# Reshaping a nanobody against a Hyphomonas protein

The target was a twin-arginine translocation pathway signal protein from an unclassified Hyphomonas, or possibly one domain of it: MATACNSLPNEISRQDIDSESQQALNKLTSENSAARAIAGQSRAVLIFPSIVKAGLGVGGAFGEGQMRKGGVVTDYYSTFTGSWGLQAGAQKYGYAVFLMNNDAVKYVEDSDGWEIGVGPTVVLVNAGMAENLSTSTLKEDAYAFIFDQKGLMAGVSIEGTKITKLEK

The starting binder was a 119-residue nanobody: QVQLQESGGGLVQAGGSLRLSCAASGTTFRVLFMGWYRQAPGKQREWVAGILSSGVKYYADFVKGRFTISRDNAKNTVFLQMNSLKPEDTAVYYCNRVERRGSHIDDPWGKGTQVTVSS

The two are predicted to dock like this:
Amino acid sequence: MATACNSLPNEISRQDIDSESQQALNKLTSENSAARAIAGQSRAVLIFPSIVKAGLGVGGAFGEGQMRKGGVVTDYYSTFTGSWGLQAGAQKYGYAVFLMNNDAVKYVEDSDGWEIGVGPTVVLVNAGMAENLSTSTLKEDAYAFIFDQKGLMAGVSIEGTKITKLEK
Amino acid sequence: QVQLQESGGGLVQAGGSLRLSCAASGTTFRVLFMGWYRQAPGKQREWVAGILSSGVKYYADFVKGRFTISRDNAKNTVFLQMNSLKPEDTAVYYCNRVERRGSHIDDPWGKGTQVTVSS
């Protein structure tokens, strides 16, 4: 298992993460009414706008992102998915996790590395679900969207993804 | 076009150490990820270690604390410190990278640097 061990990104990297995250969120919510509805009810969002699949064979997917509360960046995070995670699809993609209640937000913020599938329940919203969204589907602790330049990606999973706060 | 050049390989006895270097030349853009890969004869190329632009580092499970990836503050150079080498580490080692901006772009693989670990 790959291990993340590091500090906050430098100022130039933070500016890039901020800009790319804002652009990705704007695009996601403008193009997808489900994402817009979920974002409007969320307490925070984890956004990783540029995730890269590393190599062929045994590899992983890596990225940098941030948490936002009410449009304000609060912390920076890294993400890692092992070989069974997001192996199919585009080599460069993004994802957002909307945290729907304060307990879920606190869990993620207090974690020493959060593995998706542990603690807060996370539902992956695919294109089919997004078209049929109803208020009854907004009962989960968190909703995730995986996207590339063409929109929401199908047939992928984020379970087992590790999300680690970047500090000092 | 960016060109990548690996160096630092060689023949070493089991338990020994080597330090690989990867230098990039040509036009340089902001880099999202730099990684080390290896390929033994008859096997698929596999990822070894990576470093994000933030400095966050990742290692494949088989590394088990033996290798350390690092980056020169003078930029455009990444290193792989390889300690406690085993015969199964014998391979050609390659670096590669992913740029932050633009479309989905793969730099060409370099020629690699041969690492041979004798028992």

The site combined a helix carrying acidic Asp16 and Glu20 with strands carrying hydrophobic Val52, Ala54, Phe62 and Phe80, along with another acid, Glu64. The nanobody met it with all three CDR loops and some framework. We number each chain sequentially, without an antibody scheme. Every structure here was computed, so take each effect on binding as a prediction rather than a measurement.

## Leu32Ile + Tyr58Met + Tyr59Phe + Arg100Ser

This first variant was expected to weaken binding. It had no reliable pose, so we can only consider what it put at risk. The binder's Leu32 had rested on target Val52, Tyr58 on Phe62 and Phe80, and Arg100 had formed salt bridges with Asp16 and Glu64. Serine cannot supply that charge, though any of the mutations could have contributed.

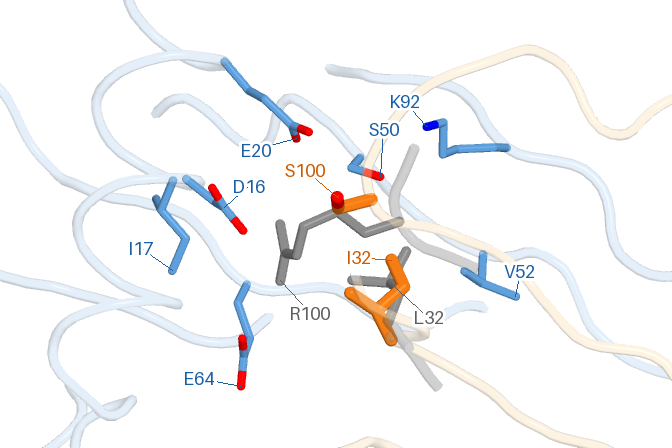
Arg100Ser and Leu32Ile near target Asp16, Val52 and Glu64, with old side chains gray, new ones orange and target residues blue. Each close-up shows one of several predicted models, with close polar atoms joined by dashes; the description keeps to bonds found in a majority of the models.

## Tyr58Ile + Tyr59Ile + Arg100Met + His104Asp

Here, too, the mutations hurt predicted binding, and no dependable pose emerged. The binder's Tyr59 and His104 had only grazed the target. The likelier costs were an aromatic ring at 58 and the charge at 100, where methionine offered length but no salt bridge.

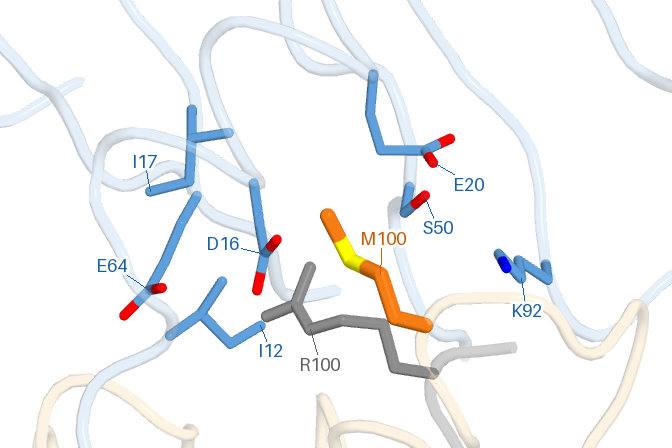
Arg100Met beside target Asp16, Glu20 and Glu64.

## Ser53Asn + Asp106Glu

This binder was a comparable predicted hit to the working design, still our starting sequence. In CDR2, Asn53 lost serine's hydrogen bond to target Glu64, while position 106 had no lasting contact either way. The pose shifted, giving up some packing and gaining some, including framework contacts with target Val58. Those changes may have balanced out, and we kept neither mutation.

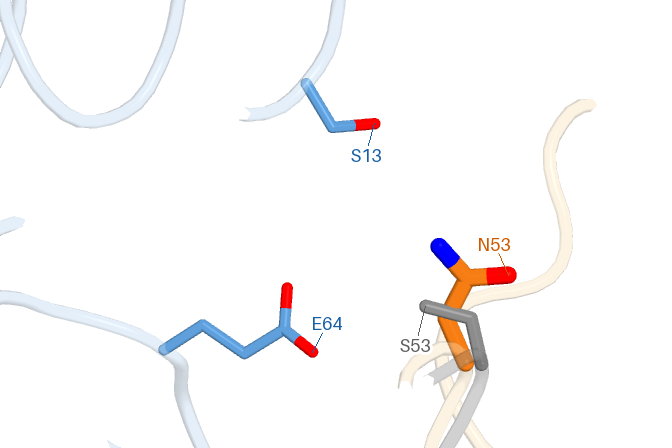
Ser53Asn near target Ser13 and Glu64, with the old binder laid onto the new pose.

## Val56Thr + Ile105Leu

This pair was expected to leave binding about as it was, and was not kept. The binder's Val56 had packed against target Asn6, Ser78 and Leu166, whereas the more polar threonine only brushed the surface. Position 105 had no stable partner before or after. Apparently the valine's packing mattered little.

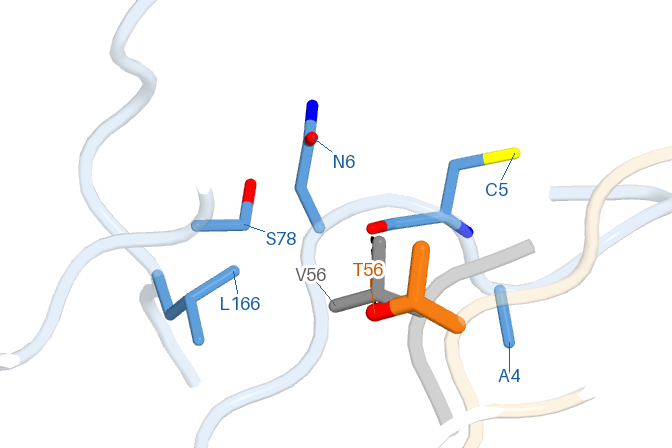
Val56Thr near target Asn6, Ser78 and Leu166.

## Ser54Arg + Arg101Glu

When binding was modeled, this pair hurt it and left the pose uncertain. The binder's Ser54 had hydrogen-bonded to target Glu64, and Arg101 had lain at the edge of Asp16 and Lys92. Arginine beside a glutamate sounds attractive, but its long, charged side chain may not have suited that spot. The charge reversal at 101 could equally have been responsible.

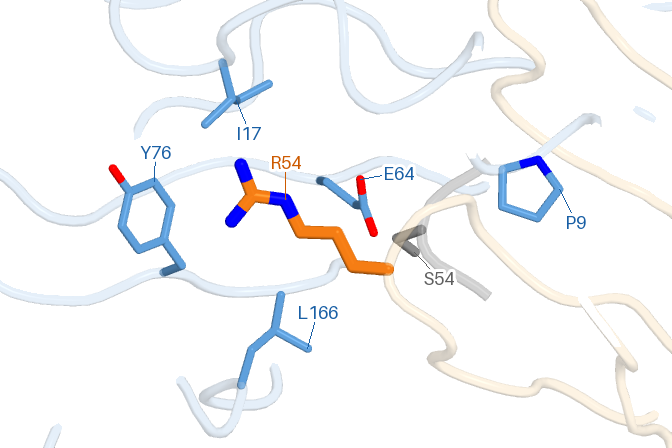
Ser54Arg among target Ile17, Glu64 and Leu166.

## Tyr59Met + Arg100Asn

The binder with these mutations was a weaker predicted hit, again without a trustworthy pose. Its Tyr59 had scarcely reached target Met1, so suspicion fell on position 100. Neutral asparagine presumably left target Asp16 and Glu64 short of a positive partner, with nothing making up the loss.

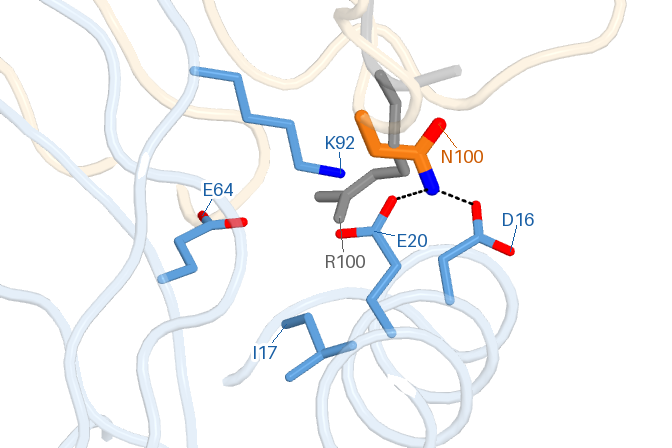
Arg100Asn near target Asp16, Glu20 and Glu64.

## Arg30Phe + Tyr59Asn

These mutations were expected to make little difference to binding, and were set aside. In CDR1, phenylalanine gave up Arg30's salt bridge to target Asp16 but still packed on Ile12, now joined by the binder's Phe29. Asn59 held no contact. Hydrophobic packing may have compensated for the bridge, with Arg100 still available to the acids.

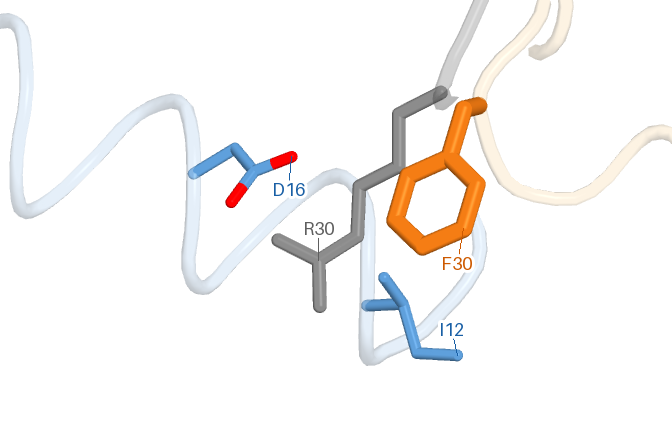
Arg30Phe beside target Ile12 and Asp16.

## Arg30Gly + Ser54Thr + Val56Ile + Arg100His

In the calculation, this combination hurt binding and gave no convincing pose. It removed both binder arginines that had paired with target acids. Glycine has no side chain and histidine is mostly neutral, so lost charge was a plausible cause, though inseparable from the CDR2 mutations.

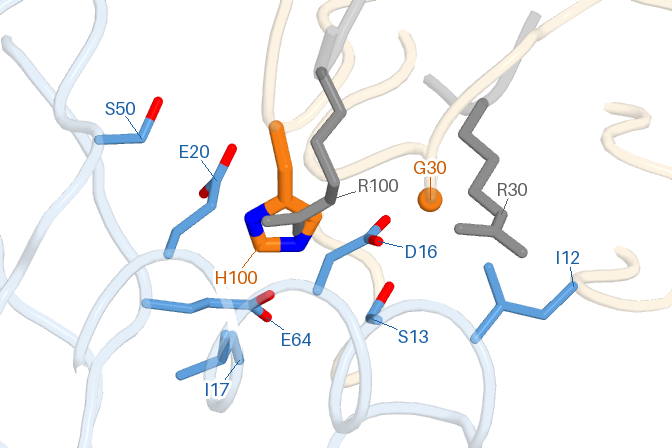
Arg100His and Arg30Gly near target Asp16, Glu20 and Glu64.

## Phe33Met + Ser53Asn

This variant was a predicted hit on a par with the working design, which stayed unchanged. The binder's Met33 retained packing on target Phe62 but lost Ala54. Its Asn53 hydrogen-bonded to target Ser13 instead of Glu64, so polar partners seemed exchangeable here.

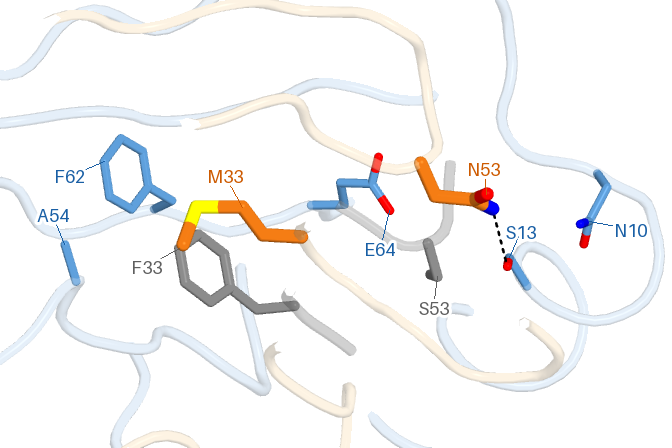
Phe33Met and Ser53Asn near target Ser13, Ala54, Phe62 and Glu64.

## Ser54Ala + His104Met

This pair was expected to improve binding, and it became the working design. Without its hydroxyl, binder residue 54 still held target Glu64 through a backbone hydrogen bond, added one to Ser7, and packed on Pro9 and Leu166. The binder's Ser53 gained a backbone bond to Glu64, and Met104 settled against target Ala90. Both sites apparently welcomed nonpolar side chains, though we cannot divide the credit.

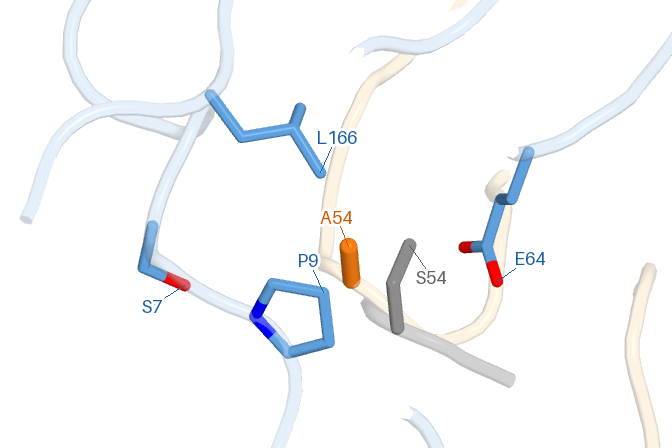
Ser54Ala among target Ser7, Pro9, Glu64 and Leu166.

## Phe33Leu + Lys57Glu

Evaluated next, these mutations hurt computed binding. The binder's Leu33 kept target Phe62 but lost Ala54, and Glu57 only skimmed the target's N-terminus, where lysine had packed on Cys5. Despite gains elsewhere, the binder also lost packing on target Val52 and Pro9 and a backbone bond to Glu64. Methionine at 33 had been tolerated, so losing the ring alone was an unconvincing explanation.

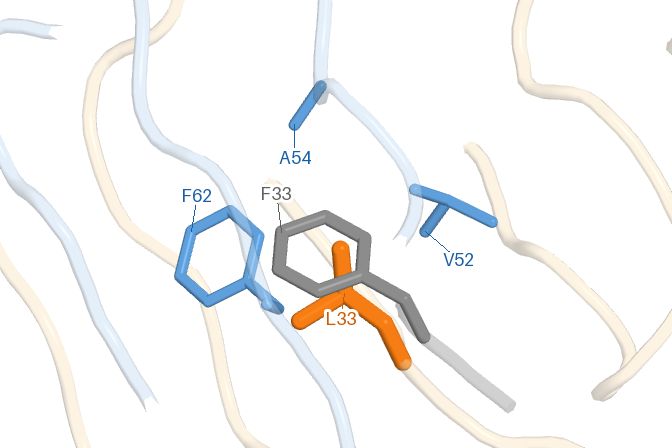
Phe33Leu near target Val52, Ala54 and Phe62.

## Gly55Phe + Ile105Pro

This binder was a weaker predicted hit than the working design. Its position 55 went from brushing target Cys5 to brushing Ser7, and 105 lost a marginal touch on target Lys53 and Ala54. These contacts explain little, although CDR2 may have needed glycine's backbone freedom.

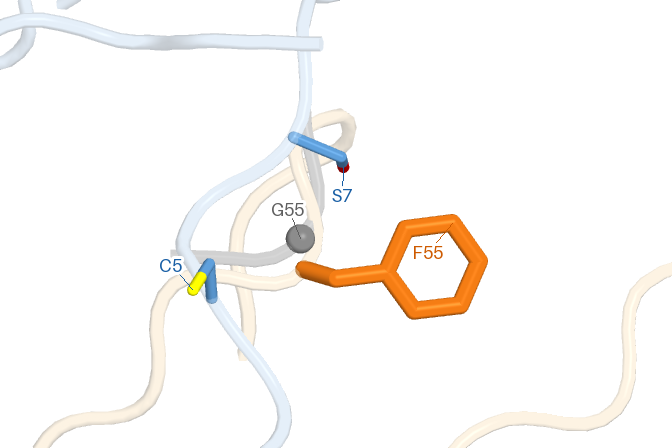
Gly55Phe near target Cys5 and Ser7.

## Arg30Tyr + Ala54Tyr

The two tyrosines were expected to weaken binding greatly, and no reliable pose remained. The binder's Arg30 had paired with target Asp16, and its Ala54 had nestled against Pro9 and Leu166. An aromatic residue had been tolerated at 30 before, which suggested, without proving, that a large, rigid ring did not fit at 54.

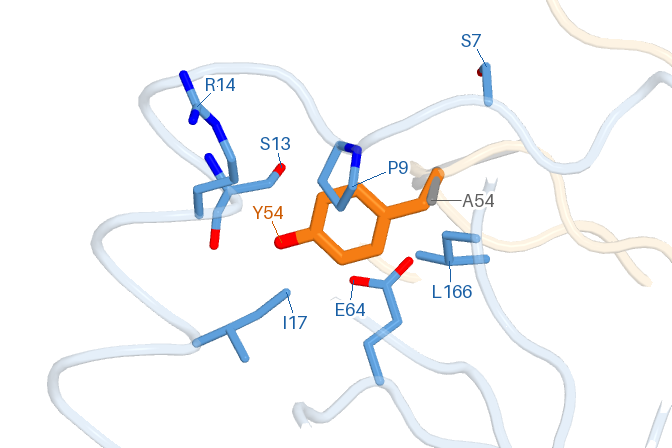
Ala54Tyr among target Pro9, Ile17, Glu64 and Leu166, with the variant laid onto the earlier design's pose.

## Ala54Leu + Tyr59Ile + Arg100Thr + Met104Asp

Together these helped predicted binding, and all were carried forward. The binder's Leu54 packed against target Ser13, Ile17, Glu64, Tyr76 and Leu166, keeping the backbone bond to Glu64. Asp104 exchanged packing on target Ala90 for a salt bridge with Lys92, while Ile59 had no steady partner.

Now notice the arginines. Thr100 surrendered the old salt bridges and packed on target Ser50, but the binder's Arg30 moved from Asp16 to Glu20 and Glu64. That handover, alongside leucine's wider packing, may explain why losing Arg100 was affordable this time. No mutation was tested alone.

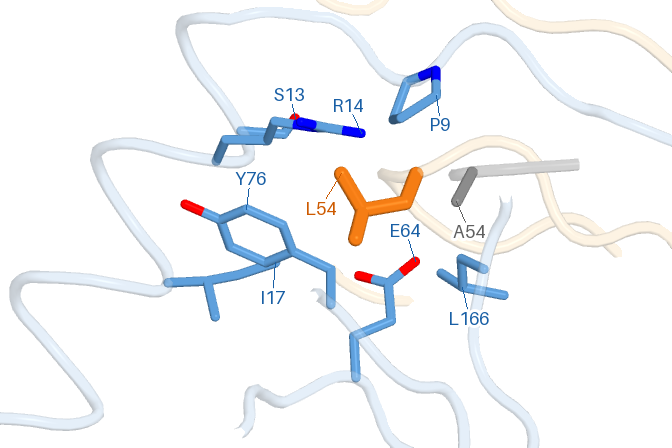
Ala54Leu among target Ser13, Ile17, Glu64, Tyr76 and Leu166.

## Leu32Gly + Leu54Thr

The resulting binder was a far weaker predicted hit, with no dependable pose. Its Leu32 had covered target Val52 and Glu64, and Leu54 had reached Ile17 and Leu166. Glycine and the smaller, polar threonine probably stripped away much of that packing.

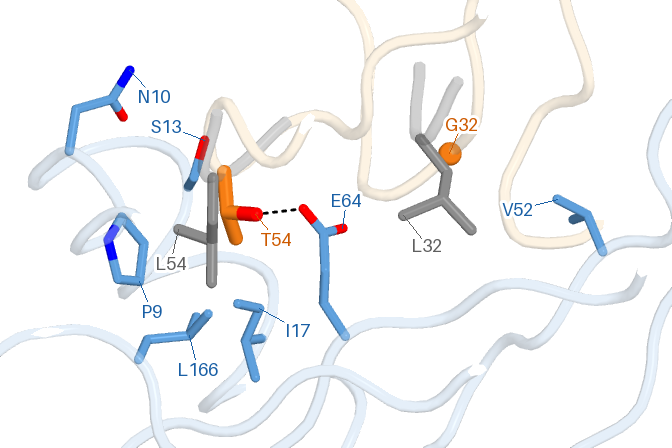
Leu54Thr and Leu32Gly near target Ile17, Val52, Glu64 and Leu166.

## Tyr58His + Ile105Pro

This pair was expected to improve binding, and it became the working design. The binder's Tyr58 had by now been packing only on target Phe62, whereas the smaller histidine ring reached Phe80 too. Framework Trp47 gained target Gly59, while Leu54 lost Tyr76 and Pro105 gave up isoleucine's contact with Gln91. Better ring packing was a plausible cause, but proline may also have helped by stiffening CDR3.

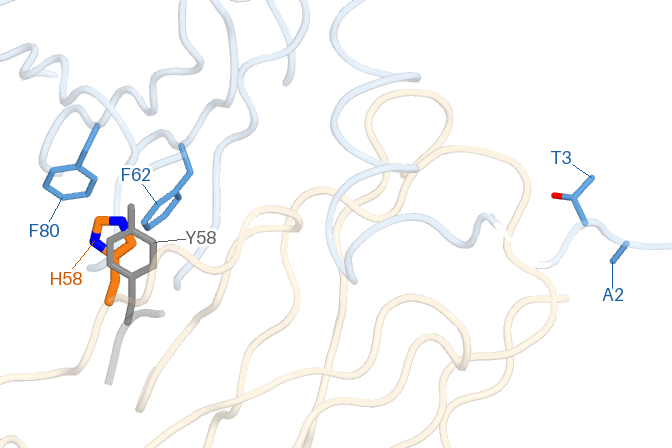
Tyr58His near target Phe62 and Phe80.

## The final design and what this target wants

That last variant was the best overall, with a confidently modeled interface and far better predicted binding than the start. It carried Ser54Leu + Tyr58His + Tyr59Ile + Arg100Thr + His104Asp + Ile105Pro.

Its sequence was: QVQLQESGGGLVQAGGSLRLSCAASGTTFRVLFMGWYRQAPGKQREWVAGILSLGVKHIADFVKGRFTISRDNAKNTVFLQMNSLKPEDTAVYYCNRVETRGSDPDDPWGKGTQVTVSS

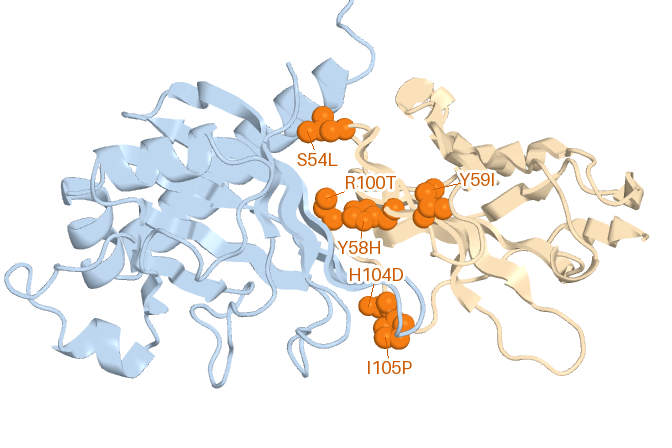
The final complex, with the target pale blue, the binder pale orange and side chains differing from the start as orange spheres.

The predictions favored a binder built around target Glu64, with backbone hydrogen bonds from positions 53 and 54 and a salt bridge from Arg30, which also reached Glu20. They favored an aliphatic side chain at binder position 54, ultimately leucine against target Ile17 and Leu166, and a ring at 58 against Phe62 and Phe80. The binder's Leu32 and Phe33 covered target Val52, Ala54 and Phe62, while framework Tyr37, Arg45, Trp47 and Trp109 packed along the target loop from Gly55 to Gly59.

The models argued against tyrosine, arginine or threonine at binder position 54, against shrinking Leu32 to glycine, and against leaving Glu64 without a positive partner. Because mutations always came in groups, each of those preferences remains an inference.